# Notebook: redesigning a nanobody against a Lokiarchaeota CRISPR-associated protein

Target, a CRISPR-associated protein from Candidatus Lokiarchaeota archaeon (possibly one domain of it): MKIEITFTEPLLGTLSGNKEIAEDFIISKHPEGQSEEESEMHPDEELEGSSTIFARDGDKLMLWDYQFKGFFKEACEQMIYSGTMTQEELKKYRLTPYLYKKTIDKQIFVNPRKIYLELPEGAKPEFIERPLRGQTMKGERICLARSESVPARTKLRIEVSCLNKNLEKFIVQWLAYGALLGMGQWRTSGCGRFSYRIKK
Binder, the starting nanobody: QVQLQESGGGLVQAGGSLRLSCAASAARFRLEMMGWYRQAPGKERAAAAAASSSGSTYAADSVKGRFTISRDNAKNTVYLQMNSLKPEDTAVYYCAALRGGEESTTYWGQGTQVTVSS

Here is the predicted structure of the unmutated complex.
Amino acid sequence: MKIEITFTEPLLGTLSGNKEIAEDFIISKHPEGQSEEESEMHPDEELEGSSTIFARDGDKLMLWDYQFKGFFKEACEQMIYSGTMTQEELKKYRLTPYLYKKTIDKQIFVNPRKIYLELPEGAKPEFIERPLRGQTMKGERICLARSESVPARTKLRIEVSCLNKNLEKFIVQWLAYGALLGMGQWRTSGCGRFSYRIKK
Amino acid sequence: QVQLQESGGGLVQAGGSLRLSCAASAARFRLEMMGWYRQAPGKERAAAAAASSSGSTYAADSVKGRFTISRDNAKNTVYLQMNSLKPEDTAVYYCAALRGGEESTTYWGQGTQVTVSS
């Protein structure tokens, strides 16, 4: 299925802004099936690694295909955690708590691997700063986190293929999750919401 | 056109509770997601909680354990039970609903004020 995404609010980058950390993270994501780590870039890391950016191909901003798979895994986890699907249904689609990441990795393919961000004419990425609250051994701490952002109306295009076509209904459900709740590391802060259109 | 009718906002003391309701009228199609957003003064609008038509739920970390979202699909209505309210929860709360399928459309309510006094 071909999908066009138009962000209705700014999208924030999710890769570490520290080059050393970002390179290590990308290298660790190259092994097959290890997409859990893209969801593990946490805002409560100390300010040394608190900046987040987009991937680049030369001067072009992009997302990697595995970042979209990471989004699908998160949406699927929320579907599972809700408890609305029976254990029999989860087993039928191999979306049980122990299997869903593997099922997504092996059955669902996002193309292209480099997903270019199509910014509105004349727009450029900007950094935004947000206070974060974290708990430490000495009490609550407030830190500044910085994220590279692209504005609303930024677009991207992907093609999603399912080896098991019965999984396509879940892709639509997971897109609906992101359309309301957003995509990216700062999703809980109200960023990265989008509209989508499915072709075919 | 889908119209979202919000109710249940108001003034409450810290530690108190409120229950917000949002009913979608004139919907002749499935609303894939319904939820609540809030916007505090000087801040961006942020998701508080959402529920899918299949029953999947989401809550922001800042409200987990205190806010409970529920949904009645037959009535196209979403509820937000807000317990242990804090002054930081003071915001305009917006209902949102999403028509999914092949092309998404998001509908927004007018907002309801929630004020939590200390």

Every structure and every outcome here is computed, not measured. Numbering is sequential along each chain, so it can differ from standard antibody numbering.

The target site combines two helical stretches (A75 to S82, K169 to L181), the loop residue T84, a strand (S195 to I198) and the nearby loop residue R193. The helices offer a largely nonpolar surface, including M79, A176, Y177, L180 and L181, with polar Q78 and Q173 among them. In the starting model, binder CDR3 runs along the target strand: E102 and S104 pair backbone to backbone with I198 and Y196. Binder CDR1 and CDR2 face the helices, and framework Y37 reaches L180 and R193.

Each variant is compared with the template, the best design so far.

## 1. Positions 54, 56 and 57

Replacing S to Y at position 54, S to L at position 56 and T to I at position 57 in the binder is expected to raise affinity for the target, by a large margin. All three sit in CDR2. S54 hydrogen-bonds to target Q173, and through its backbone to T84; S56 and T57 make only glancing contact. In the variant, Y54 lies against Q173 and L56 covers M79 and Y177, while I57 just grazes S82. The likely gain is nonpolar cover over a nonpolar part of the helices, though the three replacements cannot be separated. This variant becomes the template.

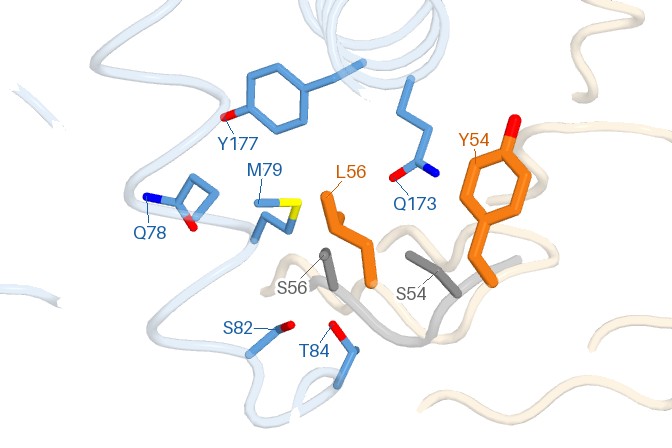
S54Y and S56L near target Q78, M79, S82, T84, Q173 and Y177, with the old side chains in gray, the new ones in orange and the target in blue. Dashes in these pictures mark polar contacts in a single prediction; only those that persist from model to model count as bonds in the text.

## 2. Positions 52 and 102

Introduced into the template, S to F at position 52 with E to P at position 102 produces a large predicted loss in binding to the target. In CDR2, S52 has no lasting contact, whereas F52 reaches A176, Y177 and L180. In CDR3, E102 pairs with the I198 backbone and forms a salt bridge with K200; P102 keeps the pairing but loses the salt bridge. Y37 also gives up its hydrogen bond to R193. Proline's rigidity may strain the CDR3 strand, but the contacts do not settle which replacement is at fault. The template stays.

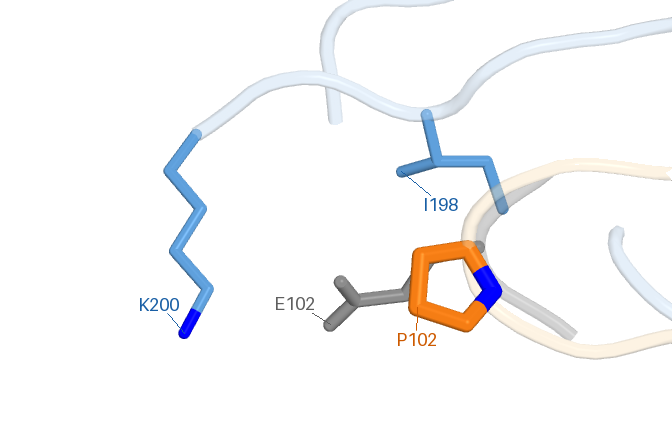
E102P beside target I198 and K200.

## 3. Positions 54 and 56

Variant: Y to F at position 54 and L to A at position 56; predicted classification: affinity-reducing, by a clear margin. In the template, Y54 rests on target Q173, and L56 on M79 and Y177. F54 turns to M79 and T84 instead, while A56 reaches only Q78. Farther off, binder E103 loses a salt bridge with R197. Alanine is probably too small to replace leucine's cover on the helices, although the change at 54 may contribute. The template is unchanged.

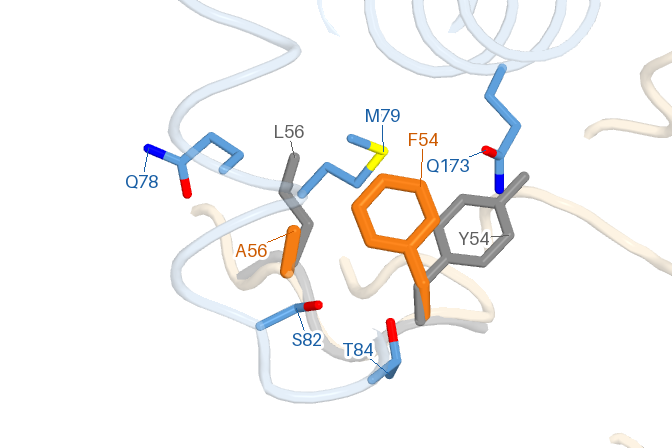
Y54F and L56A near target Q78, M79, S82, T84 and Q173, with the old binder laid onto the new pose.

## 4. Positions 52 and 53

Consequence of S to F at position 52 and S to K at position 53: clearly strengthened binding, as predicted. Neither CDR2 serine holds a steady contact in the template. F52 settles among Q173, A176, Y177 and L180, while K53 only skims Q173. The binder shifts on the target: E32 now meets V172 and Y54 meets K169, but M33 leaves A176 and L180. An aromatic ring suits this mostly nonpolar patch, which plausibly explains the gain, with lysine's share unresolved. This variant is the new template.

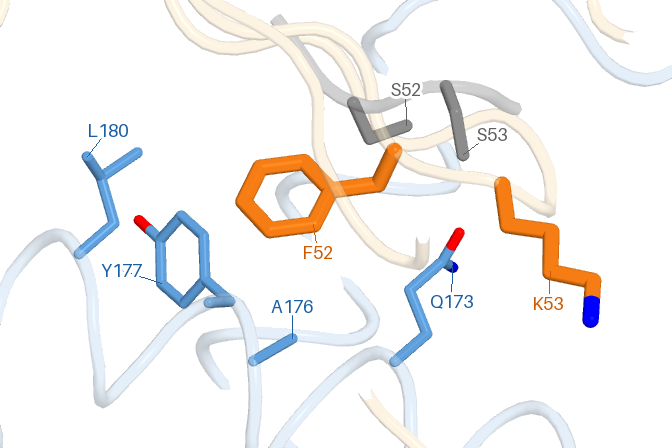
S52F and S53K near target Q173, A176, Y177 and L180.

## 5. Positions 50 and 53

If the binder takes on A to M at position 50 and K to H at position 53, its engagement with the target will likely be severely impaired. A50, at the edge of CDR2, lightly touches L180; M50 lightly touches L181 instead. K53's faint contact with Q173 disappears with histidine. The binder shifts, F52 loses Q173 and E32 loses V172, although M33 regains L180. Methionine's extra bulk may disturb the fit without earning solid contact in return. The template is kept.

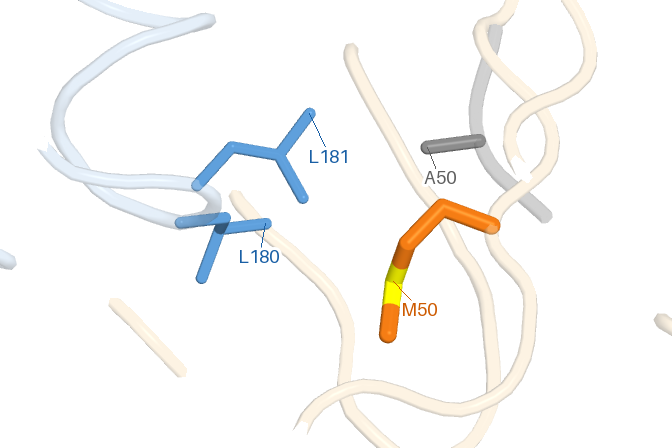
A50M beside target L180 and L181.

## 6. Positions 52 and 101

Under F to Q at position 52 and G to M at position 101, the interface with the target is predicted to become much weaker. In the template, F52 sits against Q173, A176, Y177 and L180, and CDR3 residue G101 lightly touches V172, Y196 and I198. The variant has no reliably modelled placement, so its new contacts cannot be read. Glutamine's polar side chain is probably a poor substitute for phenylalanine on this surface, but the bulk added at 101 could matter as much. The template does not change.

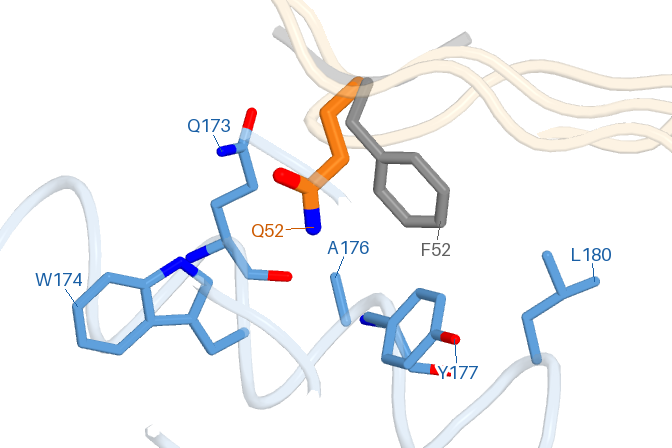
F52Q near target Q173, W174, A176, Y177 and L180, with the variant laid onto the earlier design's pose.

## 7. Positions 55 and 58

G to R at position 55 together with Y to Q at position 58 is expected to lower the binder's affinity for the target substantially. G55's backbone hydrogen-bonds to T84 and Q173 in the template; R55 merely brushes S82, G83 and T84. Y58 covers L180 and L181, whereas Q58 finds no lasting partner. The pose moves as well, and F52 loses A176 and L180. Glutamine has no aromatic ring to lay over the two leucines, a probable part of the loss. The template stands.

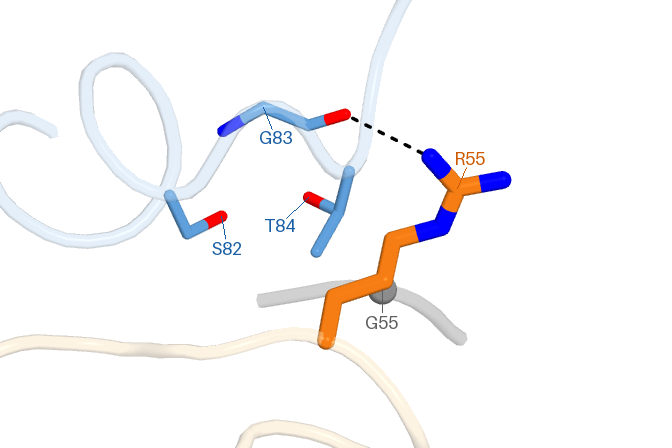
G55R near target S82, G83 and T84, with the old binder laid onto the new pose.

## 8. Positions 52, 54 and 102

Introduced into the template, F to M at position 52, Y to S at position 54 and E to D at position 102 produce a large predicted loss in binding to the target. F52's broad contact shrinks to a light touch on Q173. Y54 covers K169 and F170 and hydrogen-bonds to Q173 through its backbone; S54 only grazes T84. D102 keeps the backbone pairing with I198. G55 also loses its backbone bonds to T84 and Q173. The loss of both aromatic side chains from CDR2 is the likeliest reason, without dividing the blame. The template remains.

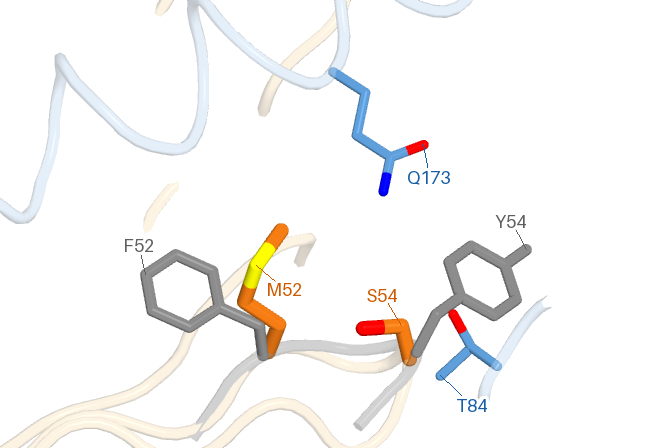
F52M and Y54S near target T84 and Q173, with the old binder laid onto the new pose.

## 9. Positions 54 and 102

Variant: Y to D at position 54 and E to D at position 102; predicted classification: affinity-reducing, clearly so. D54 contacts T84 and Y177 and hydrogen-bonds to Y177, but the template's cover on K169 and F170 is gone. D102 retains its pairing with I198 and adds a salt bridge to K200. Meanwhile F52 loses Q173, and G55 loses its backbone bond to T84. Aspartate lacks tyrosine's ring, and the new polar contacts apparently do not compensate. The template is retained.

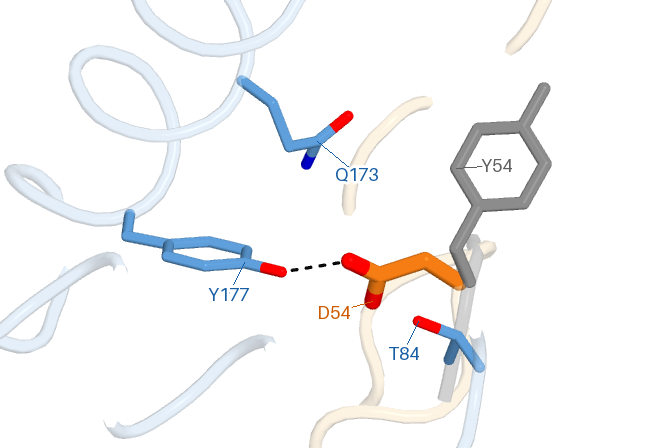
Y54D near target T84, Q173 and Y177, with the old binder laid onto the new pose.

## 10. Positions 56, 57 and 58

Consequence of L to I at position 56, I to P at position 57 and Y to L at position 58: greatly weakened binding, as predicted. In the template, L56 meets Q78, M79, Q173 and Y177. I57 touches S82 and T84 while its backbone bonds to Q78 and S82, and Y58 covers L180 and L181. No dependable pose emerges for the variant, so the fate of these contacts is unknown. Proline's rigidity may upset the backbone at 57, but the other two replacements could also contribute. The template holds.

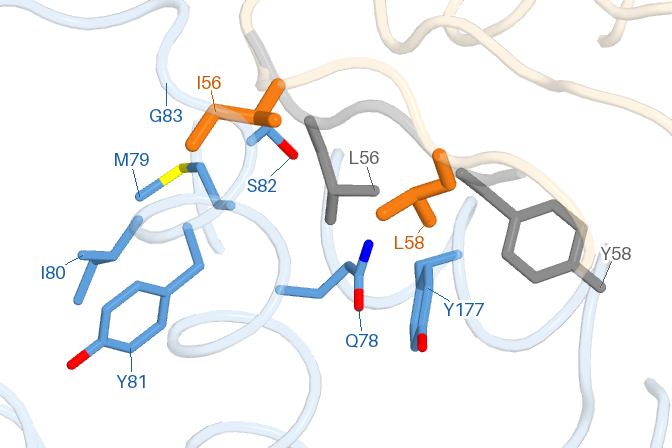
L56I and Y58L near target Q78, M79, I80, Y81, S82, G83 and Y177, with the variant laid onto the earlier design's pose.

## 11. Positions 52 and 56

If the binder takes on F to Y at position 52 and L to M at position 56, its engagement with the target will likely be strongly impaired. Y52 keeps A176, Y177 and L180 but loses Q173. M56 keeps Q78, M79 and Y177 and also loses Q173. Nearby, Y54 drops K169 and F170, and E32 drops V172. Tyrosine's hydroxyl may be less welcome than phenylalanine's plain ring here, yet the contacts do not fully explain so large a fall. The template carries on.

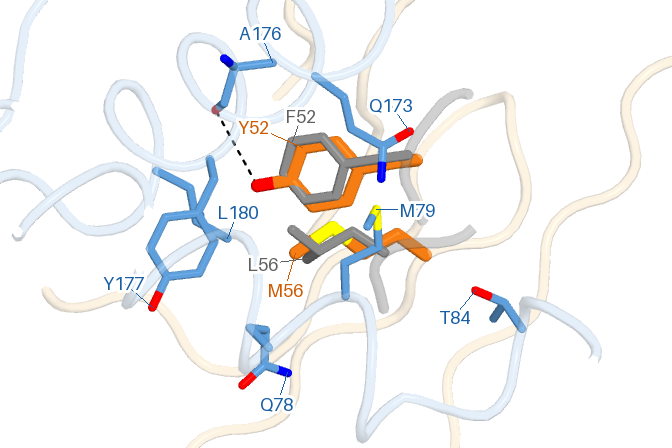
F52Y and L56M near target Q78, M79, T84, Q173, A176, Y177 and L180.

## 12. Positions 33 and 96

Under M to A at position 33 and A to V at position 96, the interface with the target is predicted to become clearly stronger. M33, in CDR1, and its alanine replacement both touch L180 only lightly; V96, in CDR3, adds another faint touch there. The larger differences lie nearby: Y37 hydrogen-bonds to R193 and to the backbone of L180, and F52 extends to L181. E32 loses V172 and Y58 loses L180. Less bulk at 33 may let its neighbors settle better, though valine's part is not isolated. This variant becomes the template.

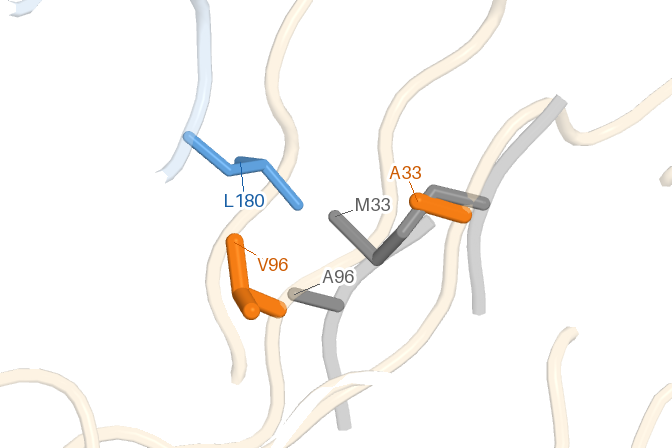
M33A and A96V beside target L180.

## 13. Positions 56 and 101

L to I at position 56 with G to N at position 101 is expected to lower the binder's affinity for the target by a clear margin. I56 keeps all of leucine's partners: Q78, M79, Q173 and Y177. N101, like G101, only skims Y196 and I198. These contacts do not explain the result; a subtler difference in side-chain shape or fit is possible, but nothing here identifies it. The template is untouched.

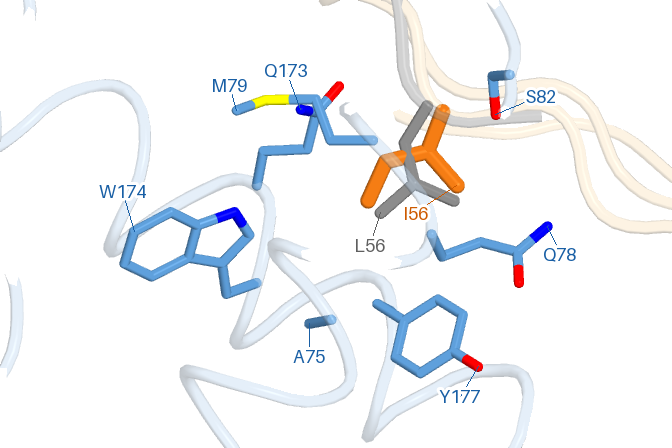
L56I near target A75, Q78, M79, S82, Q173, W174 and Y177.

## 14. Positions 52 and 58

Introduced into the template, F to W at position 52 and Y to L at position 58 produce a clear predicted loss in binding to the target. W52 keeps A176, Y177, L180 and L181 and gains a hydrogen bond to the backbone of A176, but gives up Q173. L58 keeps Y177 and loses L181. Y54 loses K169 and F170 along with its backbone bond to Q173, while W108 gains R193. Tryptophan's greater size may crowd this part of CDR2, offsetting its added bond. The template is not replaced.

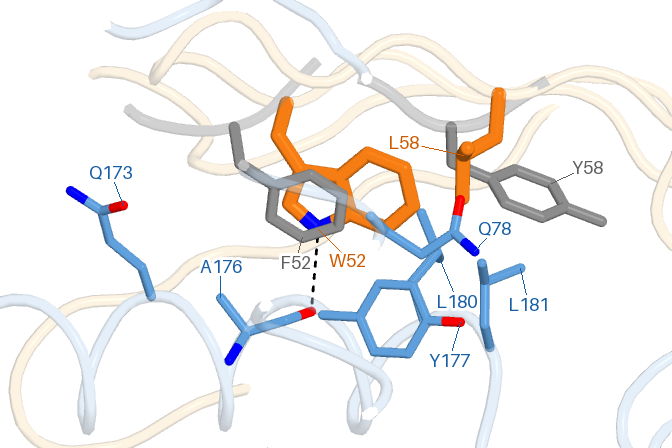
F52W and Y58L near target Q78, Q173, A176, Y177, L180 and L181.

## 15. Positions 52, 54 and 103

Variant: F to W at position 52, Y to V at position 54 and E to W at position 103; predicted classification: affinity-reducing, by a clear margin. W52 again bonds to the A176 backbone and loses Q173. V54 keeps Q173 but drops K169, F170 and the backbone bond. W103 lies against R197, which E103 only grazed. G55 loses both backbone bonds, and L56 loses M79. Valine is probably too small to span tyrosine's surface, though the three effects remain entangled. The template stays in place.

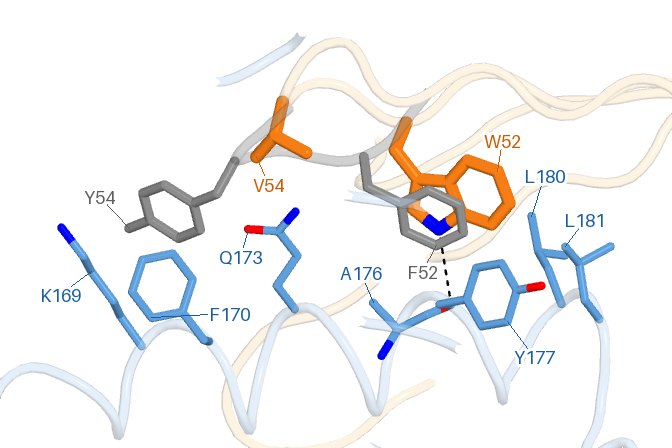
F52W and Y54V near target K169, F170, Q173, A176, Y177, L180 and L181.

## The final design

The overall best is the variant from entry 12, predicted to bind far better than the starting design. It carries S52F, S53K, S54Y, S56L, T57I, M33A and A96V.

Final binder: QVQLQESGGGLVQAGGSLRLSCAASAARFRLEAMGWYRQAPGKERAAAAAAFKYGLIYAADSVKGRFTISRDNAKNTVYLQMNSLKPEDTAVYYCVALRGGEESTTYWGQGTQVTVSS

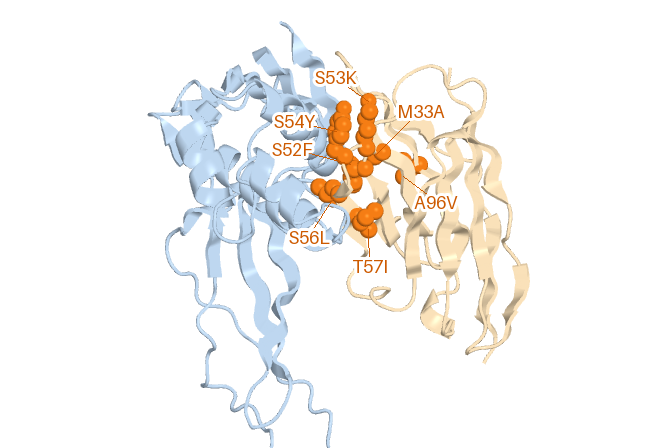
The whole final complex, with the target in pale blue, the binder in pale orange and the side chains that differ from the start as orange spheres.

## What this target wants from a binder

The predictions favor a CDR2 that lays nonpolar and aromatic side chains over the target's helices. Position 52 is central: phenylalanine meets Q173, A176, Y177, L180 and L181, while variants with Q, M, Y or W there all fall. Position 54 favors tyrosine, which covers K169, F170 and Q173; F, S, D and V all appear in weaker variants. Position 56 favors leucine against Q78, M79, Q173 and Y177, with A, I and M all faring worse. Most of these replacements came with others, so the patterns are suggestive, not proven position by position.

Around them, glycine at 55 and isoleucine at 57 supply backbone hydrogen bonds, and tyrosine at 58 covers Y177 and L181. Arginine at 55, proline at 57, and glutamine or leucine at 58 are best avoided, again with that caution. Small residues at 33 and 96 appear to suit the area near L180.

In CDR3, E102 and S104 pair with the target strand. Both P and D at 102 accompany losses even though the pairing persists, so glutamate is the safer choice. Glycine at 101 also looks worth keeping, since M and N there appear only in weaker variants. Y37, L98 and S104 were never varied; their contacts argue for keeping them, but their importance is untested.

The broader lesson is that a new contact does not guarantee a better prediction. The tryptophan at 52 and the aspartates at 54 and 102 each gain a polar bond, yet every variant carrying them is predicted to bind less well.